The target was a DUF3168 domain-containing protein from Pedobacter.

Target sequence: MSYSSIEIVNVLNQTIANSILMSDAQRPNGSIYKDERPTGSVLEDLVILALSFDREDVQQGVLKLNIYVPNLVFPDRPEDKYLPDTVRMLYLSRLANTALGEGEEIWDPSGKFCFEILMDKIEHNEAREHYVSFDIQFYAIN

Starting antibody Fv, numbered sequentially along each chain: VH: QVQLQQPGTELVKPGASVKLSCKASGYTFTSHWMHWVKQRPGQGLEWIGHINPRYDVTNYNEKFKRMATLTVDKSSSTAYMQLSSLTSEDSAVYYCAREEKERINAMAYWGQGTSVTVSS VL: EIQMTQTTSSLSASLGDRVTISCRASQDIDRYLNWYQQKPDGTVKLLIYYTNSLQSGVPSRFSGSGSGTDYSLTISNLEQEDIATYFCQQQFDLPLTFGGGTKLEIK

Structure prediction before any mutation:
């Protein structure tokens, strides 16, 4: 029997929660959410999305991890509110790479779920909020 | 308003264990990491570790990892620290402290501390 | 782990004085440095975070400065309620570590 998207997302959620990404002294100050973060959040939230998966004996698919970083604030130029904080984004990107295997596969404690970062890039949404976006390959053994 | 309520004193025999409580109120308990800090007279403050109440995730100062265990009870909004195999060196005041969301690892709210005395 | 050193363990000053308390880290901590006040009754308050940012409700006579390994807390116009022990704390790396404290007394 294959795993649901919710089950896979829950495993990645707990994997991240147990990792250096959330235990580092300079960790993101937000929380981990599935699909959406709270409207109007100004915190460095993590959002996990399920993009695709199959229902084979070795189930596989792609998850997305978005790490939000507030735009730069200029007290003397409040109109400049859409500039990304690329220094902070770089730090959190490196931390996430470390947490998720440094370019190699990582396994959950059960040995049934495997994750690997495929790529990352800086993106923004319609509200001009910036985030680092990771595409994460997963494998699940039934 | 944020409050962290700790019992004032605990008397413990050497070799025994104690479970210290920190009852939180005035905020959403699962939204903030909780820290524990030890203070012996004349030795200053030592960070023991912290716990994320949402995920039950802990990080410990290696010095305390073999004797301290951090847990939470979400239903009562209470953080706990169990100290085991106590010696006279463990006689100290133990604080719980909560950070702000925006300013991680800066302990903005402190309990009054529990004075633990280990004596025979 | 990062060692935090406050070489002055005790300091006496008069009301109205300007007092500076020093703190040194064993490595560069990139301004990830907080200051705490502990009153004689044991009550602990965060005064300053990230070197020079004032915690809400803290009087403006408290200020912080520093970079790299060297940091300081300054109290201008010293008041009776400032009798306390002051601790620095780094948040650059785990374990979080504190300085040994500087006890401030009024002459």
């Amino acid at each position: 029997m294959s795993y649901s998207s919710i089950e896979i997302v829950n495993v990645l959620n707990q994997t991240i929660a147990n990792s250096i990404l959330m235990s580092d002294a300079q960790r993101p100050n937000g929380s981990i959410y599935k699909d959406e973060r709270p409207t109007g959040s100004v915190l460095e939230d993590l959002v996990i999305l399920a993009l695709s998966f199959d229902r084979e004996d070795v189930q596989q698919g792609v998850l997305k991890l978005n790490i939000y970083v507030p735009n730069l604030v200029f007290p003397d130029r409040p109109e400049d509110k859409y500039l990304p904080d690329t220094v902070r984004m770089l730090y959190l990107s490196r931390l996430a790479n470390t947490a998720l295997g440094e370019g190699e596969e990582i396994w959950d404690p059960s040995g049934k779920f495997c994750f690997e970062i495929l790529m990352d890039k800086i993106e923004h949404n319609e509200a001009r909020e910036h985030y680092v976006s990771f595409d994460i390959q997963f494998y699940a053994i039934n | 308003q944020v409050q962290l309520q700790q019992p004032g004193t605990e008397l413990v025999k050497p070799g025994a264990s104690v479970k210290l409580s920190c009852k939180a109120s005035g905020y959403t308990f699962t939204s903030h990491w909780m820290h524990w800090v030890k203070q012996r007279p004349g030795q200053g403050l030592e960070w023991i570790g912290h716990i994320n109440p949402r995920y039950d995730v802990t990080n410990y100062n290696e010095k305390f990892k073999r004797m301290a265990t951090l847990t939470v009870d979400k239903s009562s909004s209470t953080a706990y620290m169990q100290l085991s195999s106590l010696t006279s060196e463990d006689s100290a005041v133990y604080y719980c402290a909560r950070e702000e969301k925006e300013r991680i690892n800066a302990m903005a709210y402190w309990g009054q501390g529990t004075s633990v005395t280990v004596s025979s | 782990e990062i060692q935090m050193t406050q070489t002055t363990s005790s300091l006496s000053a008069s009301l109205g004085d300007r007092v500076t308390i020093s703190c040194r880290a064993s490595q560069d901590i990139d301004r990830y440095l907080n200051w705490y006040q502990q009153k004689p009754d044991g009550t602990v308050k965060l005064l300053i975070y990230y070197t020079n940012s004032l915690q809400s409700g803290v009087p403006s006579r408290f200020s912080g400065s520093g970079s790299g390994t060297d940091y300081s807390l300054t109290i201008s116009n010293l008041e009776q309620e400032d009798i306390a022990t002051y601790f620095c704390q780094q948040q650059f790396d785990l374990p979080l570590t504190f300085g040994g404290g500087t006890k401030l007394e009024i002459k």

All structures and binding effects described here were computed, not measured.

## Trial 1: VH 55 and 105

The first mutations were VH Y55→F/N105→T. VH Y55 lay against target A17 and I32 and hydrogen-bonded to the I32 backbone, while VH N105 bonded to the backbone of target A25. Predicted affinity decreased sharply, and the starting design remained the template. The variant could not be placed reliably on the target. Phenylalanine lacks the hydroxyl and threonine has a shorter reach, so either bond may have been lost.

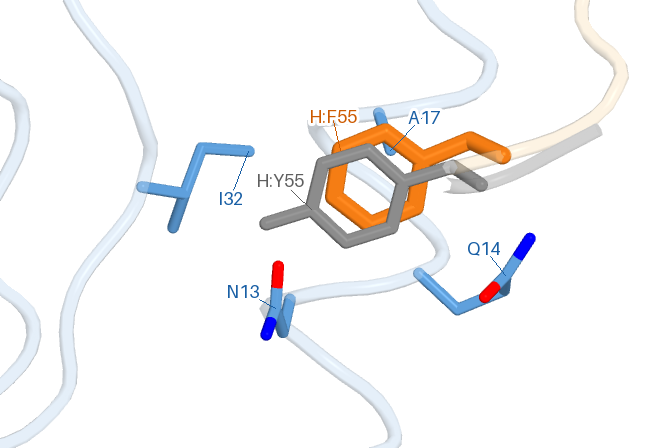
VH Y55→F by target N13, Q14, A17 and I32, with the old side chain gray, the new one orange and the target blue. Only one of the repeated predictions is pictured each time, with dashes for its possible hydrogen bonds; the text follows the consensus of the predictions, so the two can differ.

## Trial 2: VH 33 and VL 93

VH W33→Y was paired with VL D93→E. The tryptophan rested on target R27, and the aspartate only grazed target A25. Predicted affinity increased, and this variant became the template. VH Y33 kept the packing and added hydrogen bonds to target R27 and the M22 backbone, whereas VL E93 remained peripheral. An aromatic ring tipped with a hydroxyl plausibly suited this polar site, though neither mutation was tested alone.

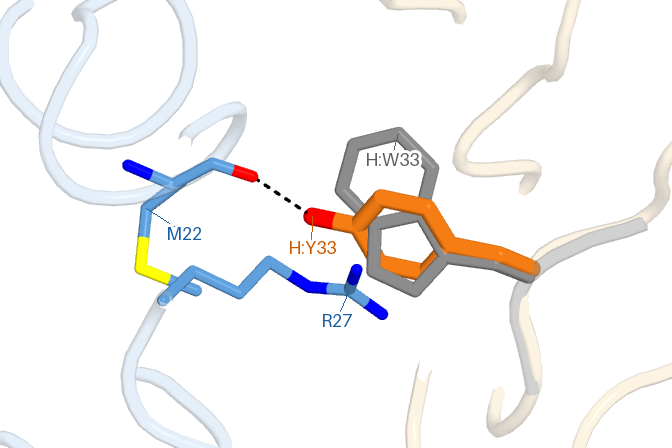
VH W33→Y with target M22 and R27.

## Trial 3: VH 104 and VL 52

In VH I104→R with VL N52→S, the isoleucine had nestled against target Q26, R27 and N29, and the asparagine had no lasting contact. The pair was predicted to be harmful and was dropped. VH R104 formed a salt bridge with target E44 and a bond to the R27 backbone, and VL Y32 gained a bond to target Q26. However, the arginine left target N29 and approached the like charge of target R88, which may have outweighed those gains.

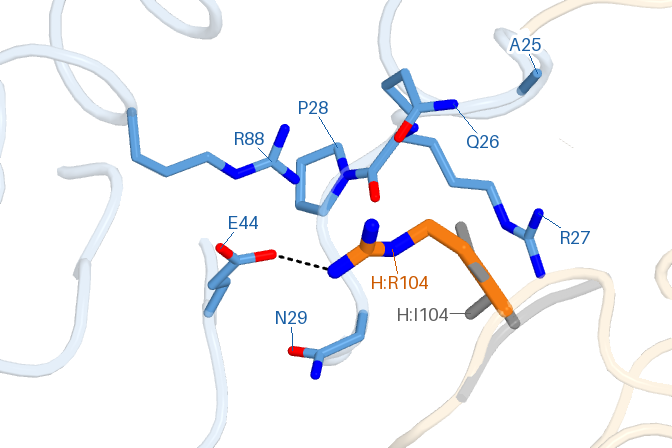
VH I104→R among target A25 to N29, E44 and R88.

## Trial 4: VH 99 and 104

VH E99→W/I104→T replaced the salt-bridge partner of target R27 and the isoleucine covering target Q26, R27 and N29. A large decrease in predicted affinity ruled the pair out. No dependable binding mode emerged. Tryptophan cannot balance an arginine's charge and threonine offers less nonpolar surface, so both could have weakened the hold on target R27.

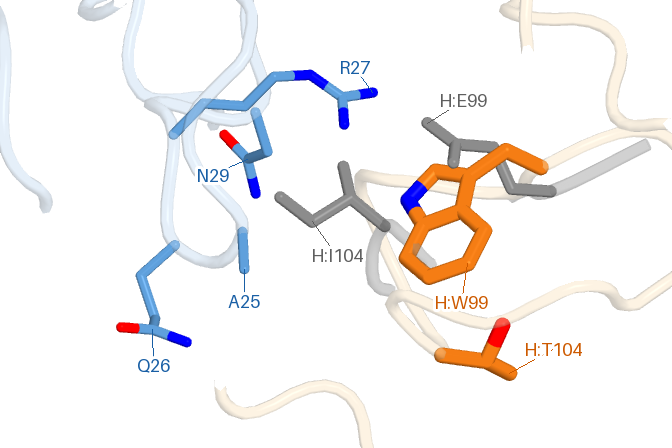
VH E99→W/I104→T overlaid on the template's pose, by target A25, Q26, R27 and N29.

## Trial 5: VH 55 and 99

Next came VH Y55→V/E99→W. In the template, the tyrosine contacted target N13, A17 and I32, and the glutamate paired with target R27. The combination was predicted to be very harmful and was discarded. Its position on the target was uncertain. Valine probably could not span the ring's contact patch, and the salt bridge was again impossible.

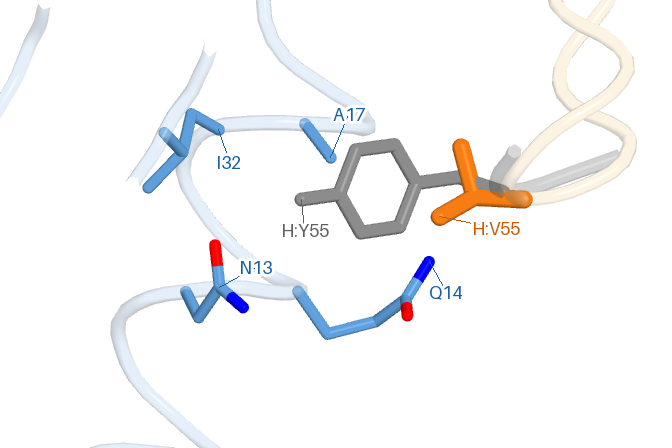
VH Y55→V overlaid on the template's pose, by target N13, Q14, A17 and I32.

## Trial 6: VH 104 and VL 32

VH I104→L and VL Y32→W altered two residues that leaned on target Q26, with the isoleucine also reaching target R27 and N29. Predicted affinity decreased, so the template stayed. VL W32 still met target Q26, but VH L104 no longer did. Leucine branches farther from the backbone than isoleucine and may have fitted this loop less closely.

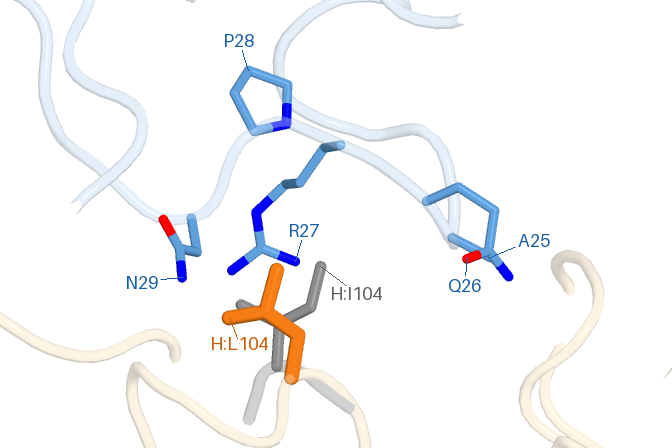
VH I104→L beside target A25 to N29.

## Trial 7: VH 33 and 105

VH Y33→M/N105→R exchanged the tyrosine bonded to target M22 and R27 and the asparagine bonded to the target A25 backbone. Predicted affinity decreased steeply, and neither mutation was kept. The complex could not be modelled with confidence. Methionine cannot reproduce the hydroxyl's bonds, and a long, positive arginine may have been awkward near target R27.

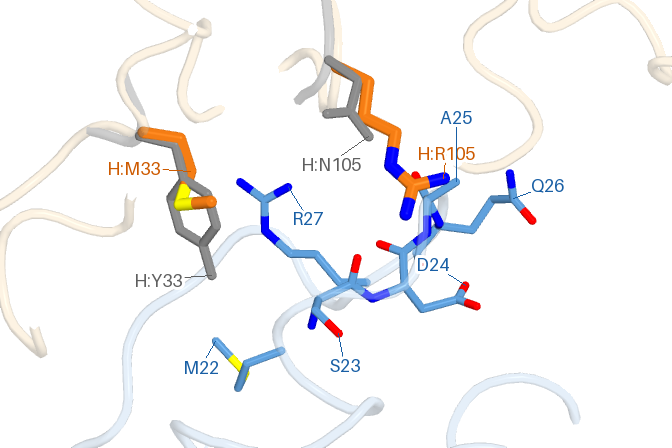
VH Y33→M/N105→R overlaid on the template's pose, by target M22 to R27.

## Trial 8: VH 31 and 57

In VH S31→D/V57→A, the serine had no regular partner, while the valine sat against A17 and N18 in a target helix. The pair was predicted to be helpful, and both mutations entered the template.

VH D31 made no steady contact either, and VH A57 only brushed the helix. The gains appeared elsewhere: VH Y55 made a backbone hydrogen bond with target Q14, VH N59 met target S23, and VL Y32 bonded to target Q26. The smaller side chain may have let CDR-H2 settle differently, but a contribution from the aspartate could not be excluded.

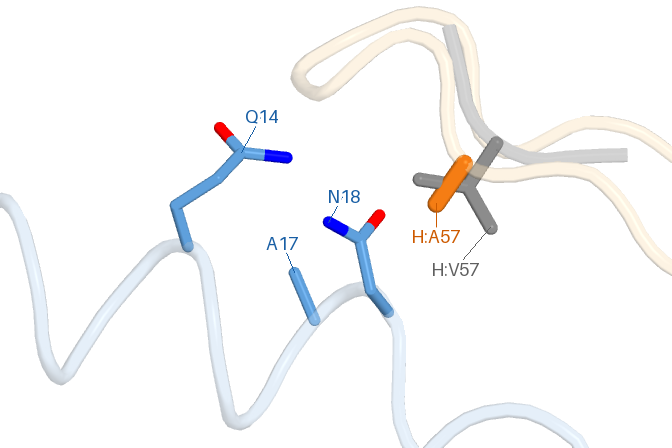
VH V57→A with target Q14, A17 and N18.

## Trial 9: VH 103 and 104

VH R103→K/I104→L changed an arginine without a stable target contact and the isoleucine spanning target Q26, R27 and N29. Predicted affinity decreased, leaving the template in place. Leucine again missed target Q26, and VH E102 lost its backbone hydrogen bond with target N29. The same gap in both leucine variants suggested that shape mattered here as well as hydrophobicity.

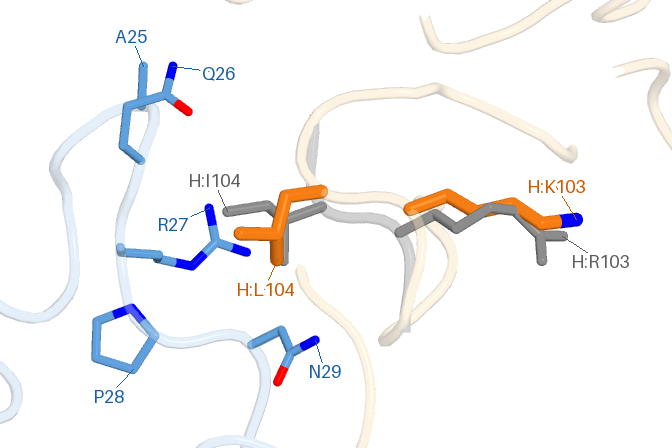
VH R103→K/I104→L near target A25 to N29.

## Trial 10: VH 105 and VL 32

VH N105→Y was combined with VL Y32→A. The asparagine bonded to the target A25 backbone, and the tyrosine both covered and bonded to target Q26. These mutations were predicted to be strongly harmful and were set aside. No trustworthy arrangement of the complex was found. A ring may have crowded the asparagine's site, while alanine would have left target Q26 less covered.

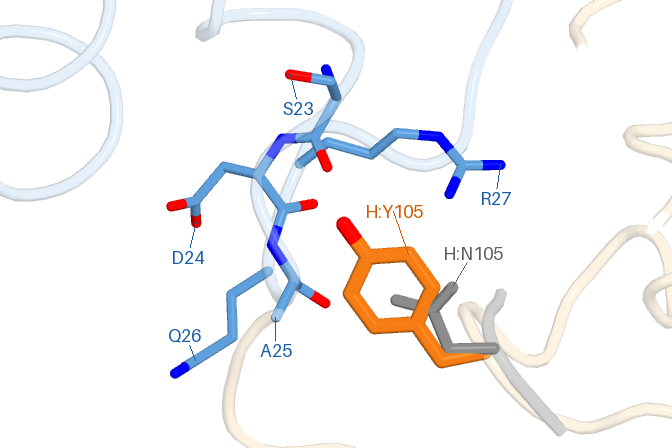
VH N105→Y overlaid on the template's pose, by target S23 to R27.

## Trial 11: VH 57 and 99

VH A57→Y/E99→W put large rings in place of the alanine skimming target A17 and N18 and the glutamate paired with target R27. Predicted affinity decreased greatly, and the template was retained. As with the other VH W99 variants, the binding mode was unresolved. That pattern implicated the missing salt bridge or the tryptophan's bulk, so little could be concluded about VH Y57.

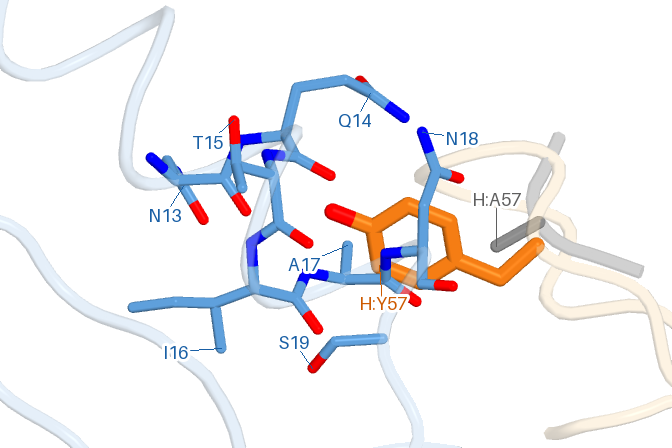
VH A57→Y overlaid on the template's pose, by target N13 to S19.

## Trial 12: VH 33 and 102

The mutations were VH Y33→Q/E102→Y. The tyrosine engaged target M22 and R27, while the glutamate touched target L43 and made a backbone hydrogen bond with target N29. The pair proved very harmful in the prediction and was not adopted. The model gave no reliable placement. Glutamine can hydrogen-bond but has no ring to lay against target R27, and the new tyrosine might have disturbed CDR-H3.

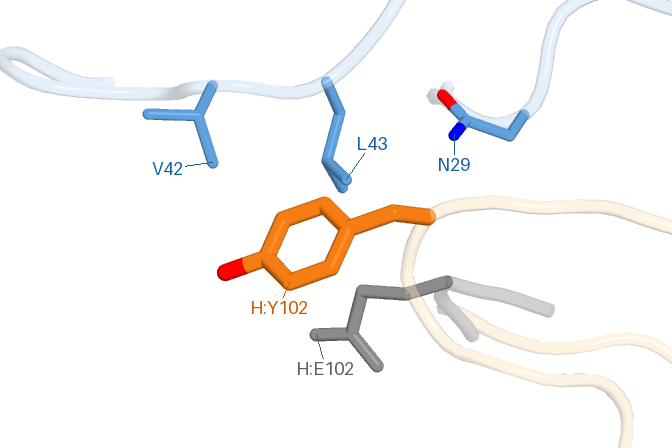
VH E102→Y with target N29, V42 and L43.

## Trial 13: VH 33 and VL 91

VH Y33→W restored the original residue at the site facing target M22 and R27, and VL Q91→L replaced a glutamine at the fringe of target A25 and Q26. Predicted affinity decreased, and the template stood. Tryptophan rested on target R27 without either of tyrosine's hydrogen bonds, and VH Y55 lost a bond to target N13. VL L91 made a backbone bond with target Q26, apparently too little to compensate. This supported the reading that the hydroxyl had helped in trial 2.

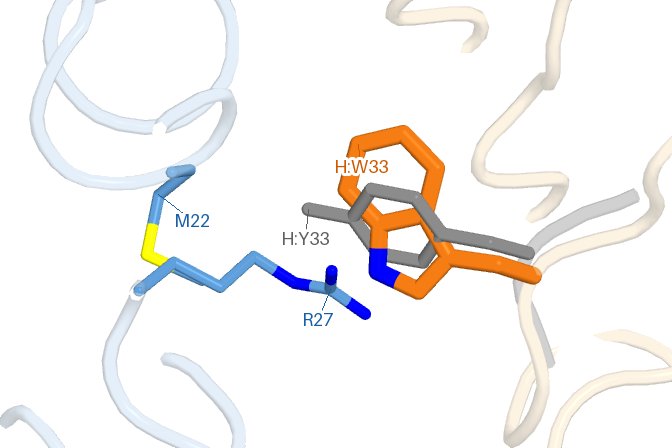
VH Y33→W with target M22 and R27.

## Trial 14: VH 55 and VL 93

VH Y55→S was tried with VL E93→P. The tyrosine lay along target N13, Q14 and A17, bonding to N13 and Q14, whereas the glutamate scarcely reached target A25. Predicted affinity decreased markedly, and both mutations were dropped. The variant had no well-defined position on the target. Serine retains a hydroxyl but lacks the ring's reach and surface, and proline could have distorted CDR-L3.

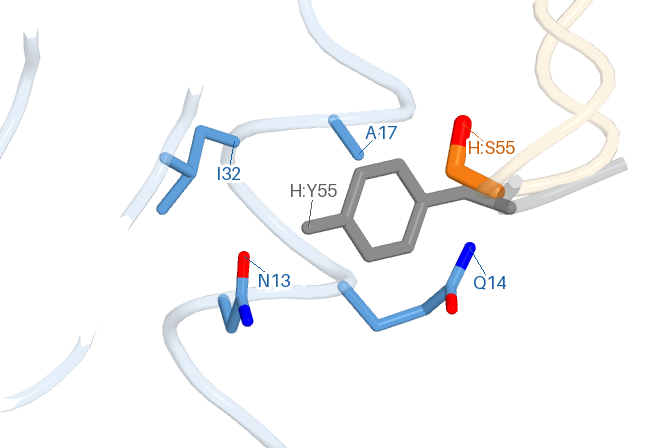
VH Y55→S overlaid on the template's pose, by target N13, Q14, A17 and I32.

## Trial 15: VH 33 and VL 32

VH Y33→T and VL Y32→H replaced the tyrosine bonded to target M22 and R27 and the one bonded to target Q26. The pair was predicted to be harmful and was not carried forward. Threonine made only faint contact with target R27, and histidine touched target Q26 without bonding. VH Y55 also lost target N13, and VH I104 lost target Q26. A hydroxyl on so short a side chain probably could not reach the tyrosine's partners.

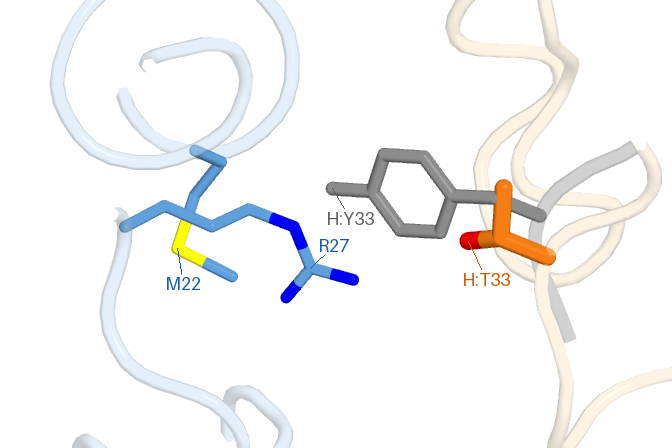
VH Y33→T with target M22 and R27.

## Trial 16: VL 32 and 92

VL Y32→F/F92→Y moved a hydroxyl between two neighbors of target Q26. The tyrosine covered and bonded to that glutamine, and the phenylalanine made a backbone hydrogen bond with it. The swap was predicted to be harmless but brought no clear gain, so the template was unchanged. VL F32 kept the packing without the bond, and VL Y92 kept the backbone bond. VL Q91 gained a backbone bond with target Q26, while VH E102 lost its bond with target N29. The hydroxyl at VL 32 thus seemed dispensable in this combination.

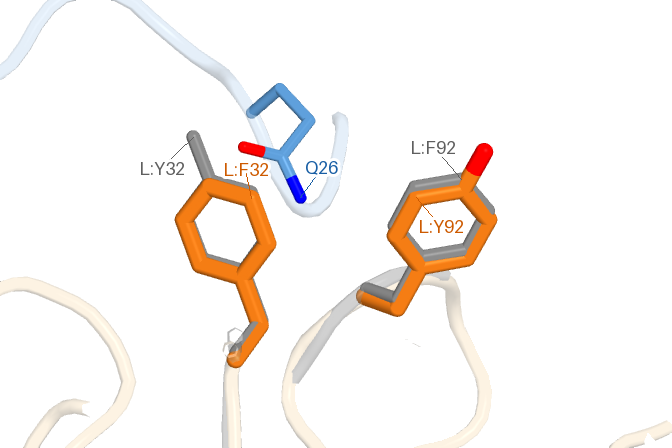
VL Y32→F/F92→Y around target Q26.

## Trial 17: VH 104 and VL 92

VH I104→A with VL F92→I altered the isoleucine against target Q26, R27 and N29 and the phenylalanine sharing a backbone bond with target Q26. Predicted affinity decreased by a wide margin, and the pair was rejected. Alanine reached only target R27. VL I92 preserved the backbone bond and VL Q91 added another, so lost CDR-H3 packing was the likelier cause, although removing the VL ring may also have mattered.

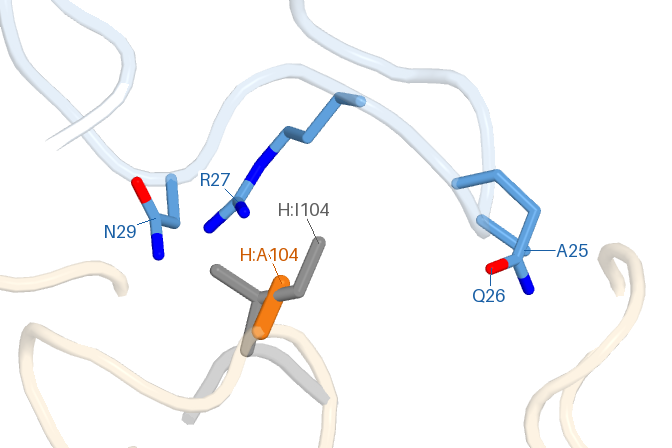
VH I104→A by target A25, Q26, R27 and N29.

## The resulting design

The best design was the template from trial 8, carrying VH S31→D/W33→Y/V57→A and VL D93→E. Its predicted affinity was far higher than that of the starting design, and its interface was modelled with confidence.

Final sequence: VH: QVQLQQPGTELVKPGASVKLSCKASGYTFTDHYMHWVKQRPGQGLEWIGHINPRYDATNYNEKFKRMATLTVDKSSSTAYMQLSSLTSEDSAVYYCAREEKERINAMAYWGQGTSVTVSS VL: EIQMTQTTSSLSASLGDRVTISCRASQDIDRYLNWYQQKPDGTVKLLIYYTNSLQSGVPSRFSGSGSGTDYSLTISNLEQEDIATYFCQQQFELPLTFGGGTKLEIK

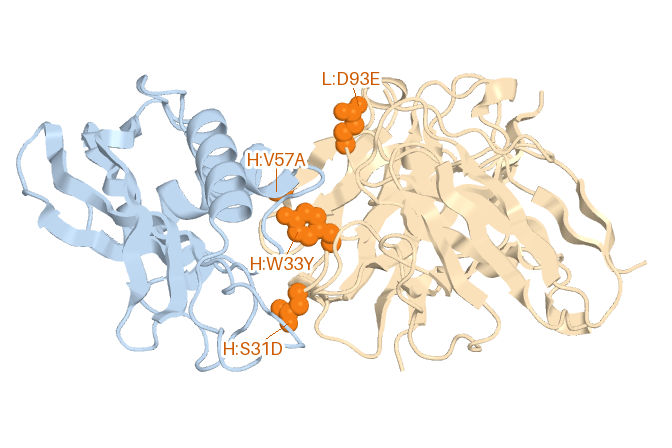
The whole final complex, with the target pale blue, the binder pale orange and side chains that differ from the start as orange spheres.

## What the predictions favored

The interface centered on the target loop from A25 to N29. Around target R27, the predictions favored an acidic partner at VH E99, a ring with a hydroxyl at VH Y33, and the branched nonpolar shape of VH I104. A compact amide at VH N105 suited the target A25 backbone, with VL L94 packed beside that residue. Target Q26 took a ring at VL 32, either tyrosine or phenylalanine, and a backbone bond from VL 92, where the same two rings were tolerated.

Along the target helix at N13 to N18, the predictions favored tyrosine at VH 55 with a small neighbor at VH 57. VH N59 against target S23, and VH K101 and E102 against target L43, completed the interface.

They argued against tryptophan at VH 99, replacing the tyrosines at VH 33 or 55, and exchanging VH N105. At VH 104, smaller, differently branched and positively charged side chains all fared worse. Because every trial changed two residues, these preferences were inferences, firmest where a pattern recurred with different partner mutations.